A nanobody against an HNH endonuclease, replacement by replacement

The target was an HNH endonuclease from Hyphomonadaceae, possibly one domain of the protein: MSGSKHRNRLPHAWFQSLWTKQDGHCAICGEPMPNSRFETPHANVWKKQRPTFDHIIPKSKHGDDKIENLQLAHAICNKTKGNRL

The starting binder was a nanobody of 122 residues: DVQLVESGGGSVQAGGSLRLSCAASGRTFSIYDIAWFRQAPGKEREFVVAIRWFDGRASYADSVKGRFTISVDNAKDTVYLQMNSLKPEDTAVYYCAAESLEVPGDDDYHYWGLGTQVTVSS

A model of the two together, with the target as the first chain:
């Protein structure tokens, strides 16, 4: 027990920590995300629905790369948010 | 960005072993998984194995299952591919590739190494 919570703050463990905090749901749309390409029926579903890091405060507005400024979102949800002009 | 550098390639006789390394640098916190692909002359690039960065869960192509073993050392940001019982059919350029949690595009793997040659003589 005594090391695992501190290990979740190490950069390589950020994905699992956020995944657990969000119960596997996209922070943008609220729907579930697949945790493996083998959970999806086709490769194009994985490409759109796979989890990605989303910066809560965008880097363009000086948001940092710390876990507290990151959340998980579907690739397509994140891309749609970032493609606005 | 993530940079990937392969090493450990070389020539061995059939039945021999080699250990490949894929050293990652840059924004390695963003890696979801690392995969090895290989491409023999005149053939299409083929999937060999992938390993999930954070927990080490692996998935192998049938052609290498039981002969190849992949592992990750997160402290060194390095993936190892132990290749045993090598056959001439394993001769190829081996590439490591990373799927990134930061790239929301449609590609399967976003970062690629330049490859390392593996030659297995009979």
């Amino acid at each position: 027990m005594s090391g695992s919570k501190h290990r979740n703050r190490l950069p390589h463990a950020w994905f699992q920590s956020l995944w657990t905090k969000q119960d596997g749901h996209c922070a943008i749309c609220g729907e579930p995300m697949p945790n493996s390409r083998f959970e999806t029926p086709h490769a194009n579903v994985w490409k759109k629905q796979r989890p990605t890091f989303d910066h809560i405060i965008p880097k363009s507005k000086h948001g940092d790369d710390k876990i507290e400024n990151l959340q998980l979102a579907h690739a397509i949800c994140n891309k749609t948010k970032g493609n606005r002009l | 960005d993530v940079q990937l550098v392969e090493s450990g390639g070389g020539s061995v006789q059939a039945g021999g072993s080699l250990r490949l390394s894929c050293a990652a640098s840059g924004r390695t916190f963003s890696i979801y998984d690392i995969a090895w692909f290989r491409q023999a002359p005149g053939k299409e690039r083929e999937f060999v194995v992938a390993i999930r960065w954070f927990d080490g869960r692996a998935s192998y192509a049938d052609s290498v299952k039981g002969r190849f073993t992949i592992s990750v050392d997160n402290a060194k940001d390095t993936v190892y591919l132990q290749m045993n019982s090598l056959k001439p059919e394993d001769t190829a350029v081996y590439y490591c590739a990373a799927e990134s949690l930061e790239v929301p595009g449609d590609d399967d793997y976003h970062y690629w190494g330049l490859g390392t040659q593996v030659t297995v003589s009979s």

The site on the target combined aromatic residues, such as Phe15, Trp46 and Phe53, with basic ones, such as Arg37, Lys48 and Arg50, spread over helices, strands and loops. Every structure and binding outcome here was computed, and none was measured. Numbering runs sequentially along each chain, with no antibody scheme. Each mutant was built on the current lead, the best design up to that point.

We began with Ser100Gly in the binder's CDR3. The starting design had no reliable pose, so the serine had no known partners. The predicted effect was unfavorable for binding. The mutant had no reliable pose either, leaving no contacts to explain the result.

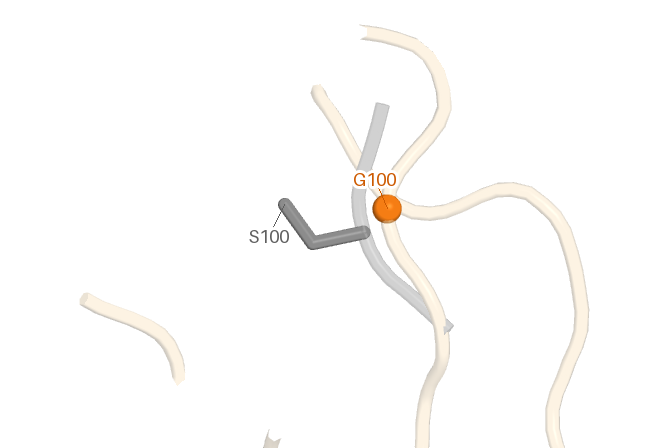
Ser100Gly is overlaid in close-up with no target residue near enough to draw; throughout the close-ups, old side chains are gray, new ones orange and target residues blue. Throughout, dashed lines are the polar contacts of just the one model drawn; the text follows the consensus of the predictions, so the two can differ.

Glu99Asp shortened the neighboring acidic side chain, whose partners were equally unknown. Against the target, this mutant was predicted to perform worse than the current lead. Its position on the target remained uncertain, and so did the cause.

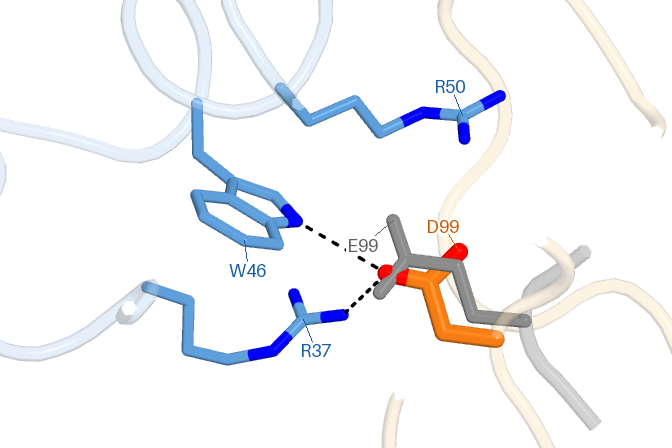
Glu99Asp is shown with target residues Arg37, Trp46 and Arg50.

Arg52Asn + Leu101Gln put amides in CDR2 and CDR3, again at positions with no established contacts. The pair was expected to lower affinity. No dependable pose emerged, and the two replacements could not be judged separately.

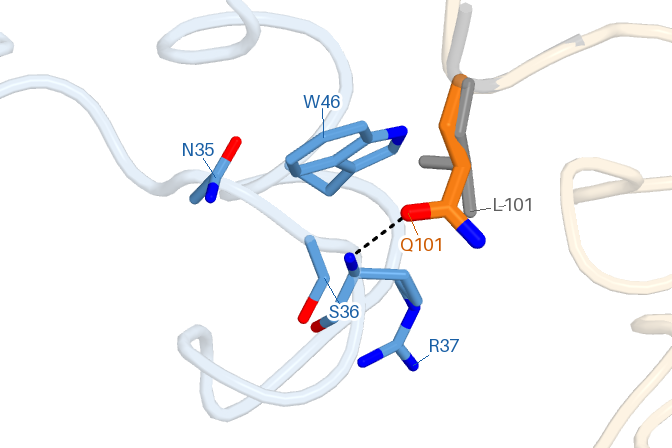
Leu101Gln is overlaid beside target residues Asn35, Ser36, Arg37 and Trp46.

Leu101Thr exchanged that same unplaced leucine for a smaller, more polar residue. With it in place, the binder underperformed the current lead in the prediction. There was still no trustworthy interface to interpret.

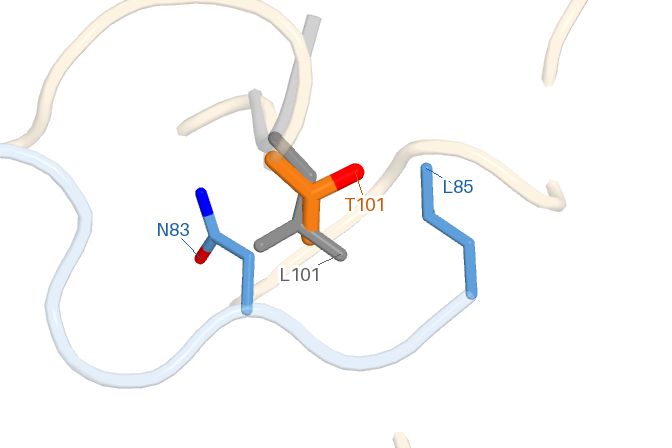
Leu101Thr is overlaid beside target residues Asn83 and Leu85.

Tyr32Phe removed a hydroxyl from a CDR1 ring that had no assigned partners. Here the model gave tighter binding, and this mutant became the current lead. A credible pose appeared, with Phe32 resting against the target's Phe15, Asn35 and Trp46. A plain ring probably suited this largely aromatic patch because burying a hydroxyl is costly unless it finds a hydrogen-bond partner.

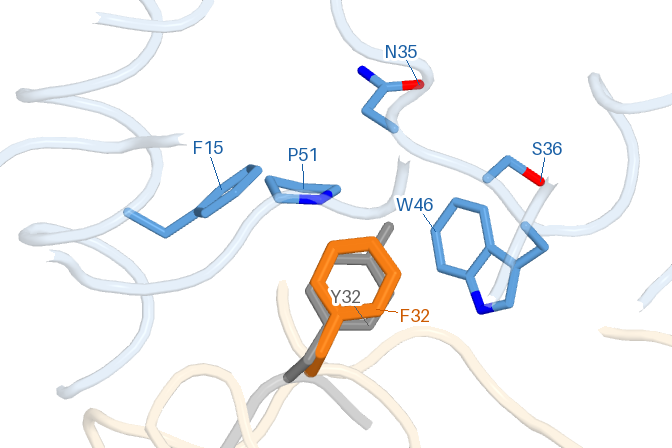
Tyr32Phe is shown with target residues Phe15, Asn35, Trp46 and Pro51.

Asp106Glu + Tyr109Trp enlarged two CDR3 residues. Asp106 had only grazed the target's Lys47, while Tyr109 lay against its Arg37. With both adopted, the target was predicted to be held far more tightly, and both were carried forward.

Glu106 reached the target's Lys48 and Ile76, and Trp109 stayed on Arg37. Elsewhere in the loop, Pro104 met the target's Lys79, Gly105 formed a backbone-to-backbone hydrogen bond with its Ala75, and the backbone of Asp107 bonded to its Arg50. A longer acid near lysines and a broader ring against arginine both made chemical sense, but the credit could not be divided.

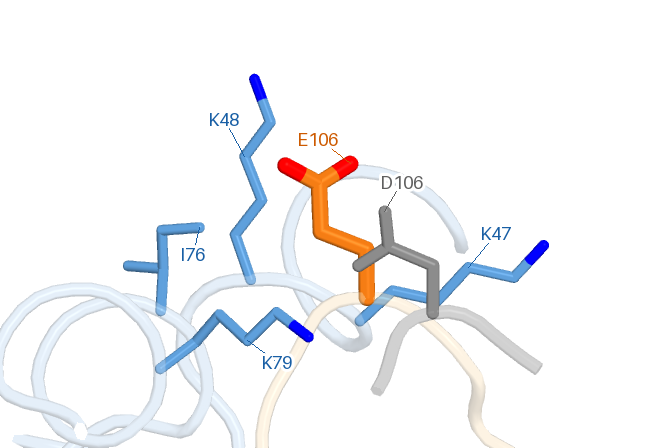
Asp106Glu is shown with target residues Lys47, Lys48, Ile76 and Lys79.

Phe29Gln replaced a CDR1 ring that lay against the target's Trp14 and Phe53. Its computed effect on binding was unfavorable, and the current lead stood. Glutamine touched only the target's Pro11, so the likely cost was the lost packing among aromatic rings.

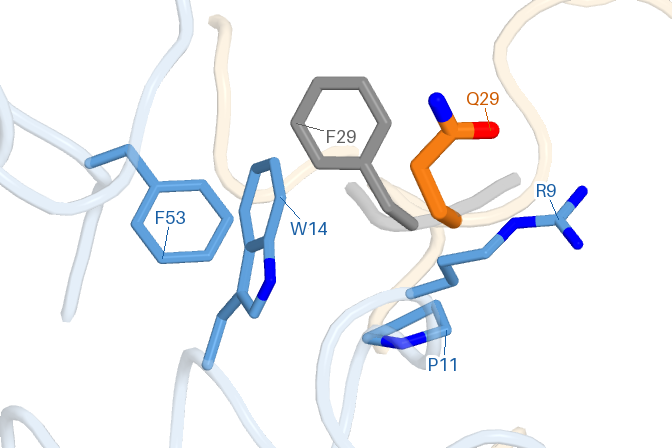
Phe29Gln is shown with target residues Arg9, Pro11, Trp14 and Phe53.

Leu101Asn returned to a residue whose contacts could now be seen. The leucine nestled against the target's Phe15 and Phe53, and its backbone hydrogen-bonded to that of Phe53. This mutant was predicted to perform far worse than the current lead. Asparagine kept the backbone bond and the contact with Phe53 but lost Phe15. A polar amide was presumably a poor substitute for leucine between two hydrophobic rings.

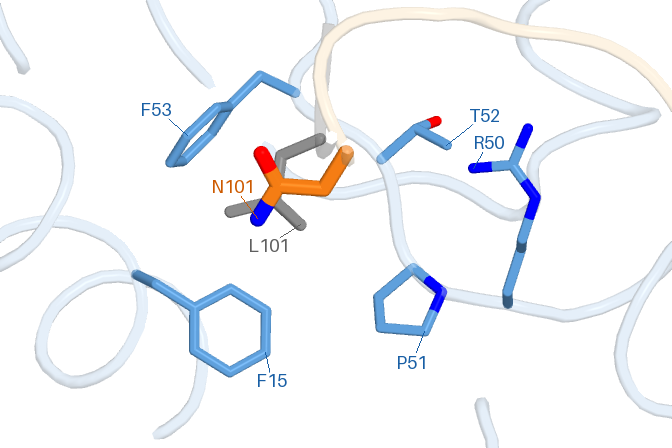
Leu101Asn is shown with target residues Phe15, Pro51, Thr52 and Phe53.

Leu101Tyr + Glu106Gln put a ring in place of the leucine on the target's Phe15 and Phe53, and neutralized the glutamate on its Lys48 and Ile76. Together they were expected to lower affinity sharply. The model could no longer place the binder with confidence. Crowding at 101 or lost charge at 106 might have been responsible, and this mutant could not distinguish them.

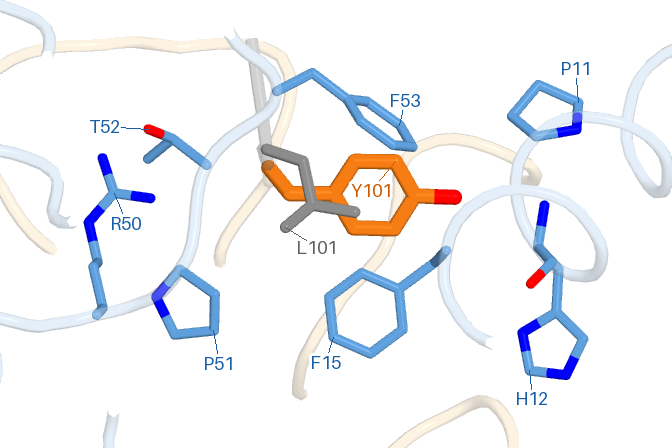
Leu101Tyr is shown with target residues including Pro11, Phe15, Thr52 and Phe53.

Ser59Arg + Gly105Ser changed a CDR2 serine touching the target's Phe38 and a CDR3 glycine whose backbone bonded to its Arg50 and Ala75. With these in place, the binder roughly matched the current lead in predicted binding, and neither replacement was kept.

Arg59 still touched Phe38, and Ser105 kept the bond to Arg50 but lost the one to Ala75. The binder's Glu106 also left Ile76, and Asp107 lost its backbone bond to Arg50. Either those contacts were dispensable or something offset their loss.

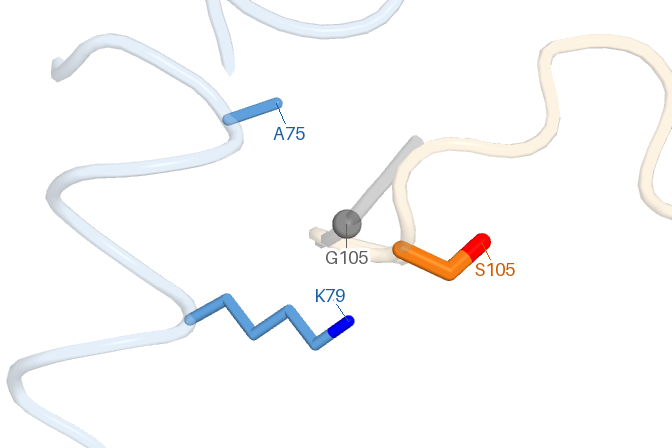
Gly105Ser is shown with target residues Ala75 and Lys79.

Asp108Ile put a hydrocarbon in place of a CDR3 acid that formed a salt bridge with the target's Arg37 and touched its Lys47. The prediction was looser binding, so the aspartate stayed. Isoleucine lay against the target's Trp46 and Lys47, and Pro104 gained a contact with its Ala75, but the salt bridge was gone. So were the binder's contacts from Trp53 to His12, Gly105 to Ala75 and Glu106 to Ile76. The extra packing apparently could not make up for a charge pair that may also have steadied the loop.

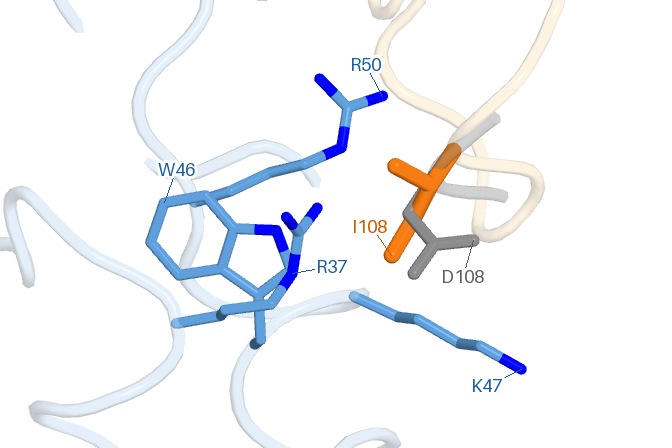
Asp108Ile is shown with target residues Arg37, Trp46, Lys47 and Arg50.

Asp107Thr changed the acid next door, which held the target's Arg50 only through its backbone. The target was expected to be held more tightly, and this mutant became the current lead. Threonine kept the backbone bond and added a side-chain hydrogen bond to Arg50, although the binder's Glu99 lost its packing against the target's Trp46. A well-placed hydroxyl seemed more useful here than a negative charge that had formed no salt bridge.

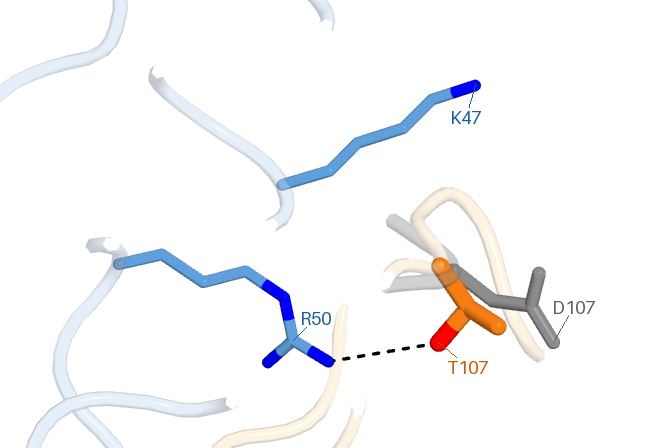
Asp107Thr is shown with target residues Lys47 and Arg50.

Arg27His + Leu101Phe altered CDR1 and CDR3 together. Arg27 formed a salt bridge with the target's Asp65 while sitting near the like charge of its Lys59. Leu101 now touched the target's Phe15, Thr52 and Phe53. The predicted effect was strongly unfavorable.

His27 made no lasting contact. Phe101 kept Phe15, Phe53 and the backbone bond, but traded Thr52 for Pro11. The binder's Phe54 came away from the target's Gln16, and its Glu102 was no longer close to the like-charged Asp65. The lost salt bridge and the bulkier ring were both plausible causes.

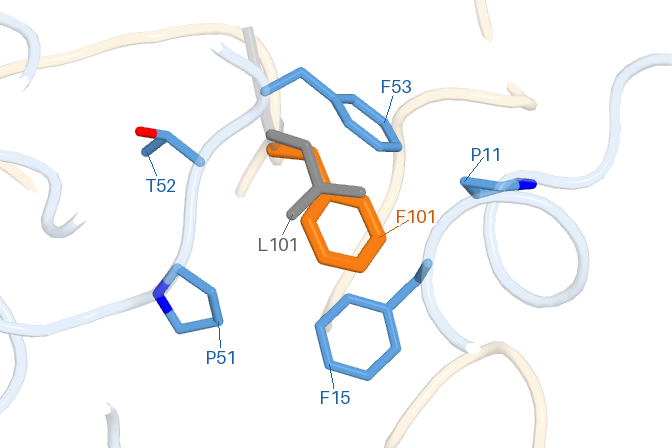
Leu101Phe is shown with target residues Pro11, Phe15, Thr52 and Phe53.

His110Trp enlarged a CDR3 residue that hydrogen-bonded to the target's Arg50. This mutant performed far worse than the current lead in the model. The pose shifted, and tryptophan merely brushed the target's Arg37. The binder's Val103 lost its backbone bond to Arg50 and took over from Pro104 against Asn78 and Lys79, while Ser30 met the target's Phe53. The large ring probably disturbed the hydrogen bonds organized around Arg50.

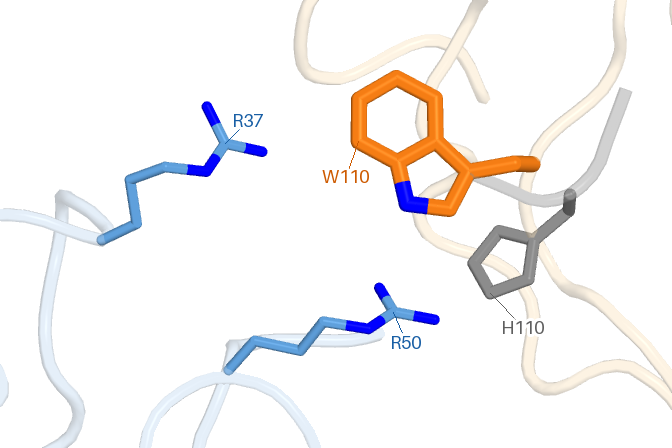
His110Trp is shown with target residues Arg37 and Arg50.

Leu101Gln was then tried alone, replacing the leucine that lay on the target's Phe15, Thr52 and Phe53. It was expected to lower affinity greatly. No reliable pose remained to inspect, though the result agreed with the asparagine mutant in suggesting that this patch disfavored polar side chains.

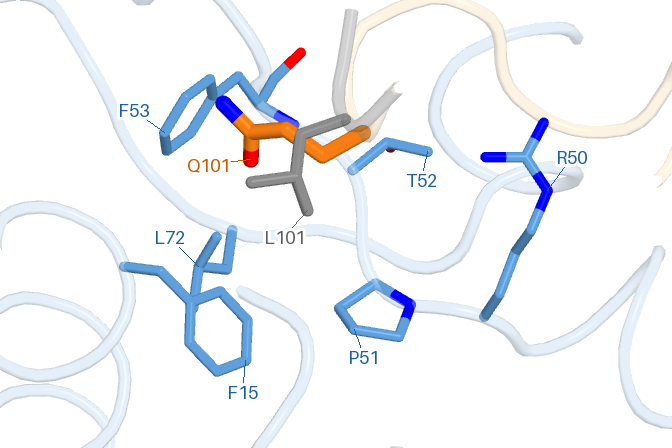
Leu101Gln is overlaid beside target residues including Phe15, Thr52, Phe53 and Leu72.

Leu101Phe, also alone, offered those same target residues a larger hydrophobic partner. With it in place, the binder was predicted to fall far short of the current lead. The ring retained Phe15, Phe53 and the backbone bond but lost Thr52. The binder's Phe54 again left Gln16, and Thr107 lost its side-chain bond to Arg50.

Phenylalanine could therefore cause a large predicted loss without Arg27His. Taken with the polar replacements, this suggested that the position needed leucine's size and shape as well as its hydrophobicity.

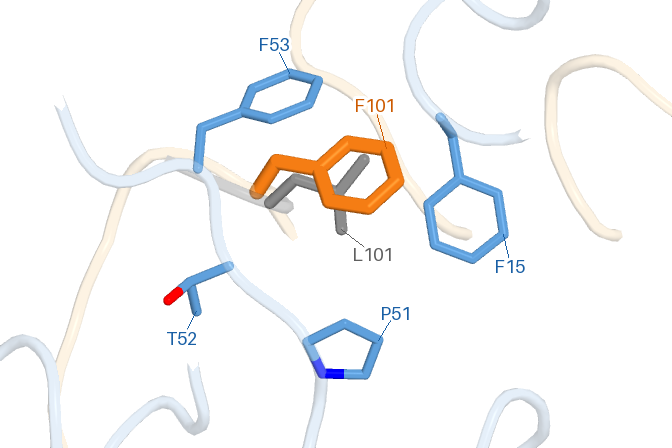
Leu101Phe is shown with target residues Phe15, Pro51, Thr52 and Phe53.

Glu106Ser shortened and neutralized the residue lying against the target's Lys48 and Ile76. The model gave looser binding, and the glutamate stayed. Serine only skimmed the target's Lys47, Lys48 and Ile76, and the binder's Thr107 lost its side-chain bond to Arg50. Since aspartate had also made little contact here, reach probably mattered, perhaps along with charge.

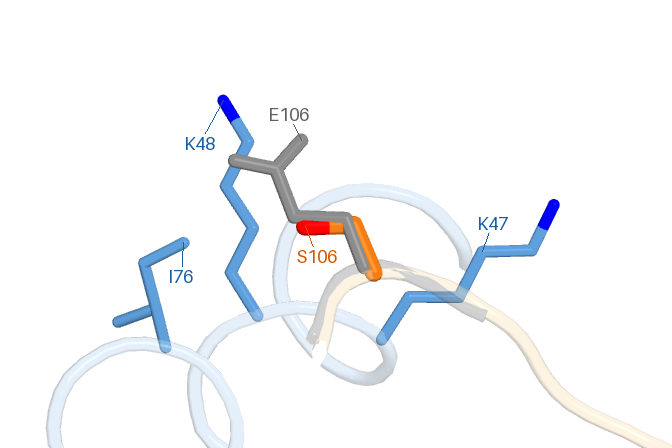
Glu106Ser is shown with target residues Lys47, Lys48 and Ile76.

The best design overall carried Tyr32Phe + Asp106Glu + Asp107Thr + Tyr109Trp. It had a confidently modelled interface and was predicted to bind far better than the start.

Its sequence was: DVQLVESGGGSVQAGGSLRLSCAASGRTFSIFDIAWFRQAPGKEREFVVAIRWFDGRASYADSVKGRFTISVDNAKDTVYLQMNSLKPEDTAVYYCAAESLEVPGETDWHYWGLGTQVTVSS

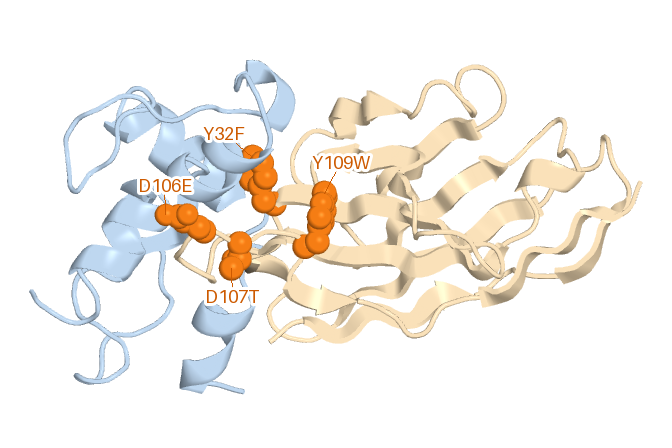
The final complex is shown with the target pale blue, the binder pale orange and the side chains that differ from the start as orange spheres.

What, then, did this target want? On its aromatic patch, the predictions favored hydrophobic side chains of the right shape: the binder's Phe29 against Trp14 and Phe53, Phe32 against Phe15 and Trp46, and especially Leu101 against Phe15, Thr52 and Phe53.

On the basic patch, they favored precisely placed polar groups from CDR3. The binder's Asp108 and Glu99 formed salt bridges with the target's Arg37, and Trp109 lay against it, though the tryptophan was never tested alone. Thr107 and His110 hydrogen-bonded to the target's Arg50, supported by the loop's backbone, and the long side chain of Glu106 reached Lys48 and Ile76.

The predictions argued against a polar residue at binder position 29, the tyrosine hydroxyl at 32, polar or aromatic substitutes at 101, a short side chain at 106, loss of the acid at 108 and a bulky ring at 110. Even on this positively charged surface, they preferred a hydroxyl that made a hydrogen bond at 107 to an acid with no salt bridge.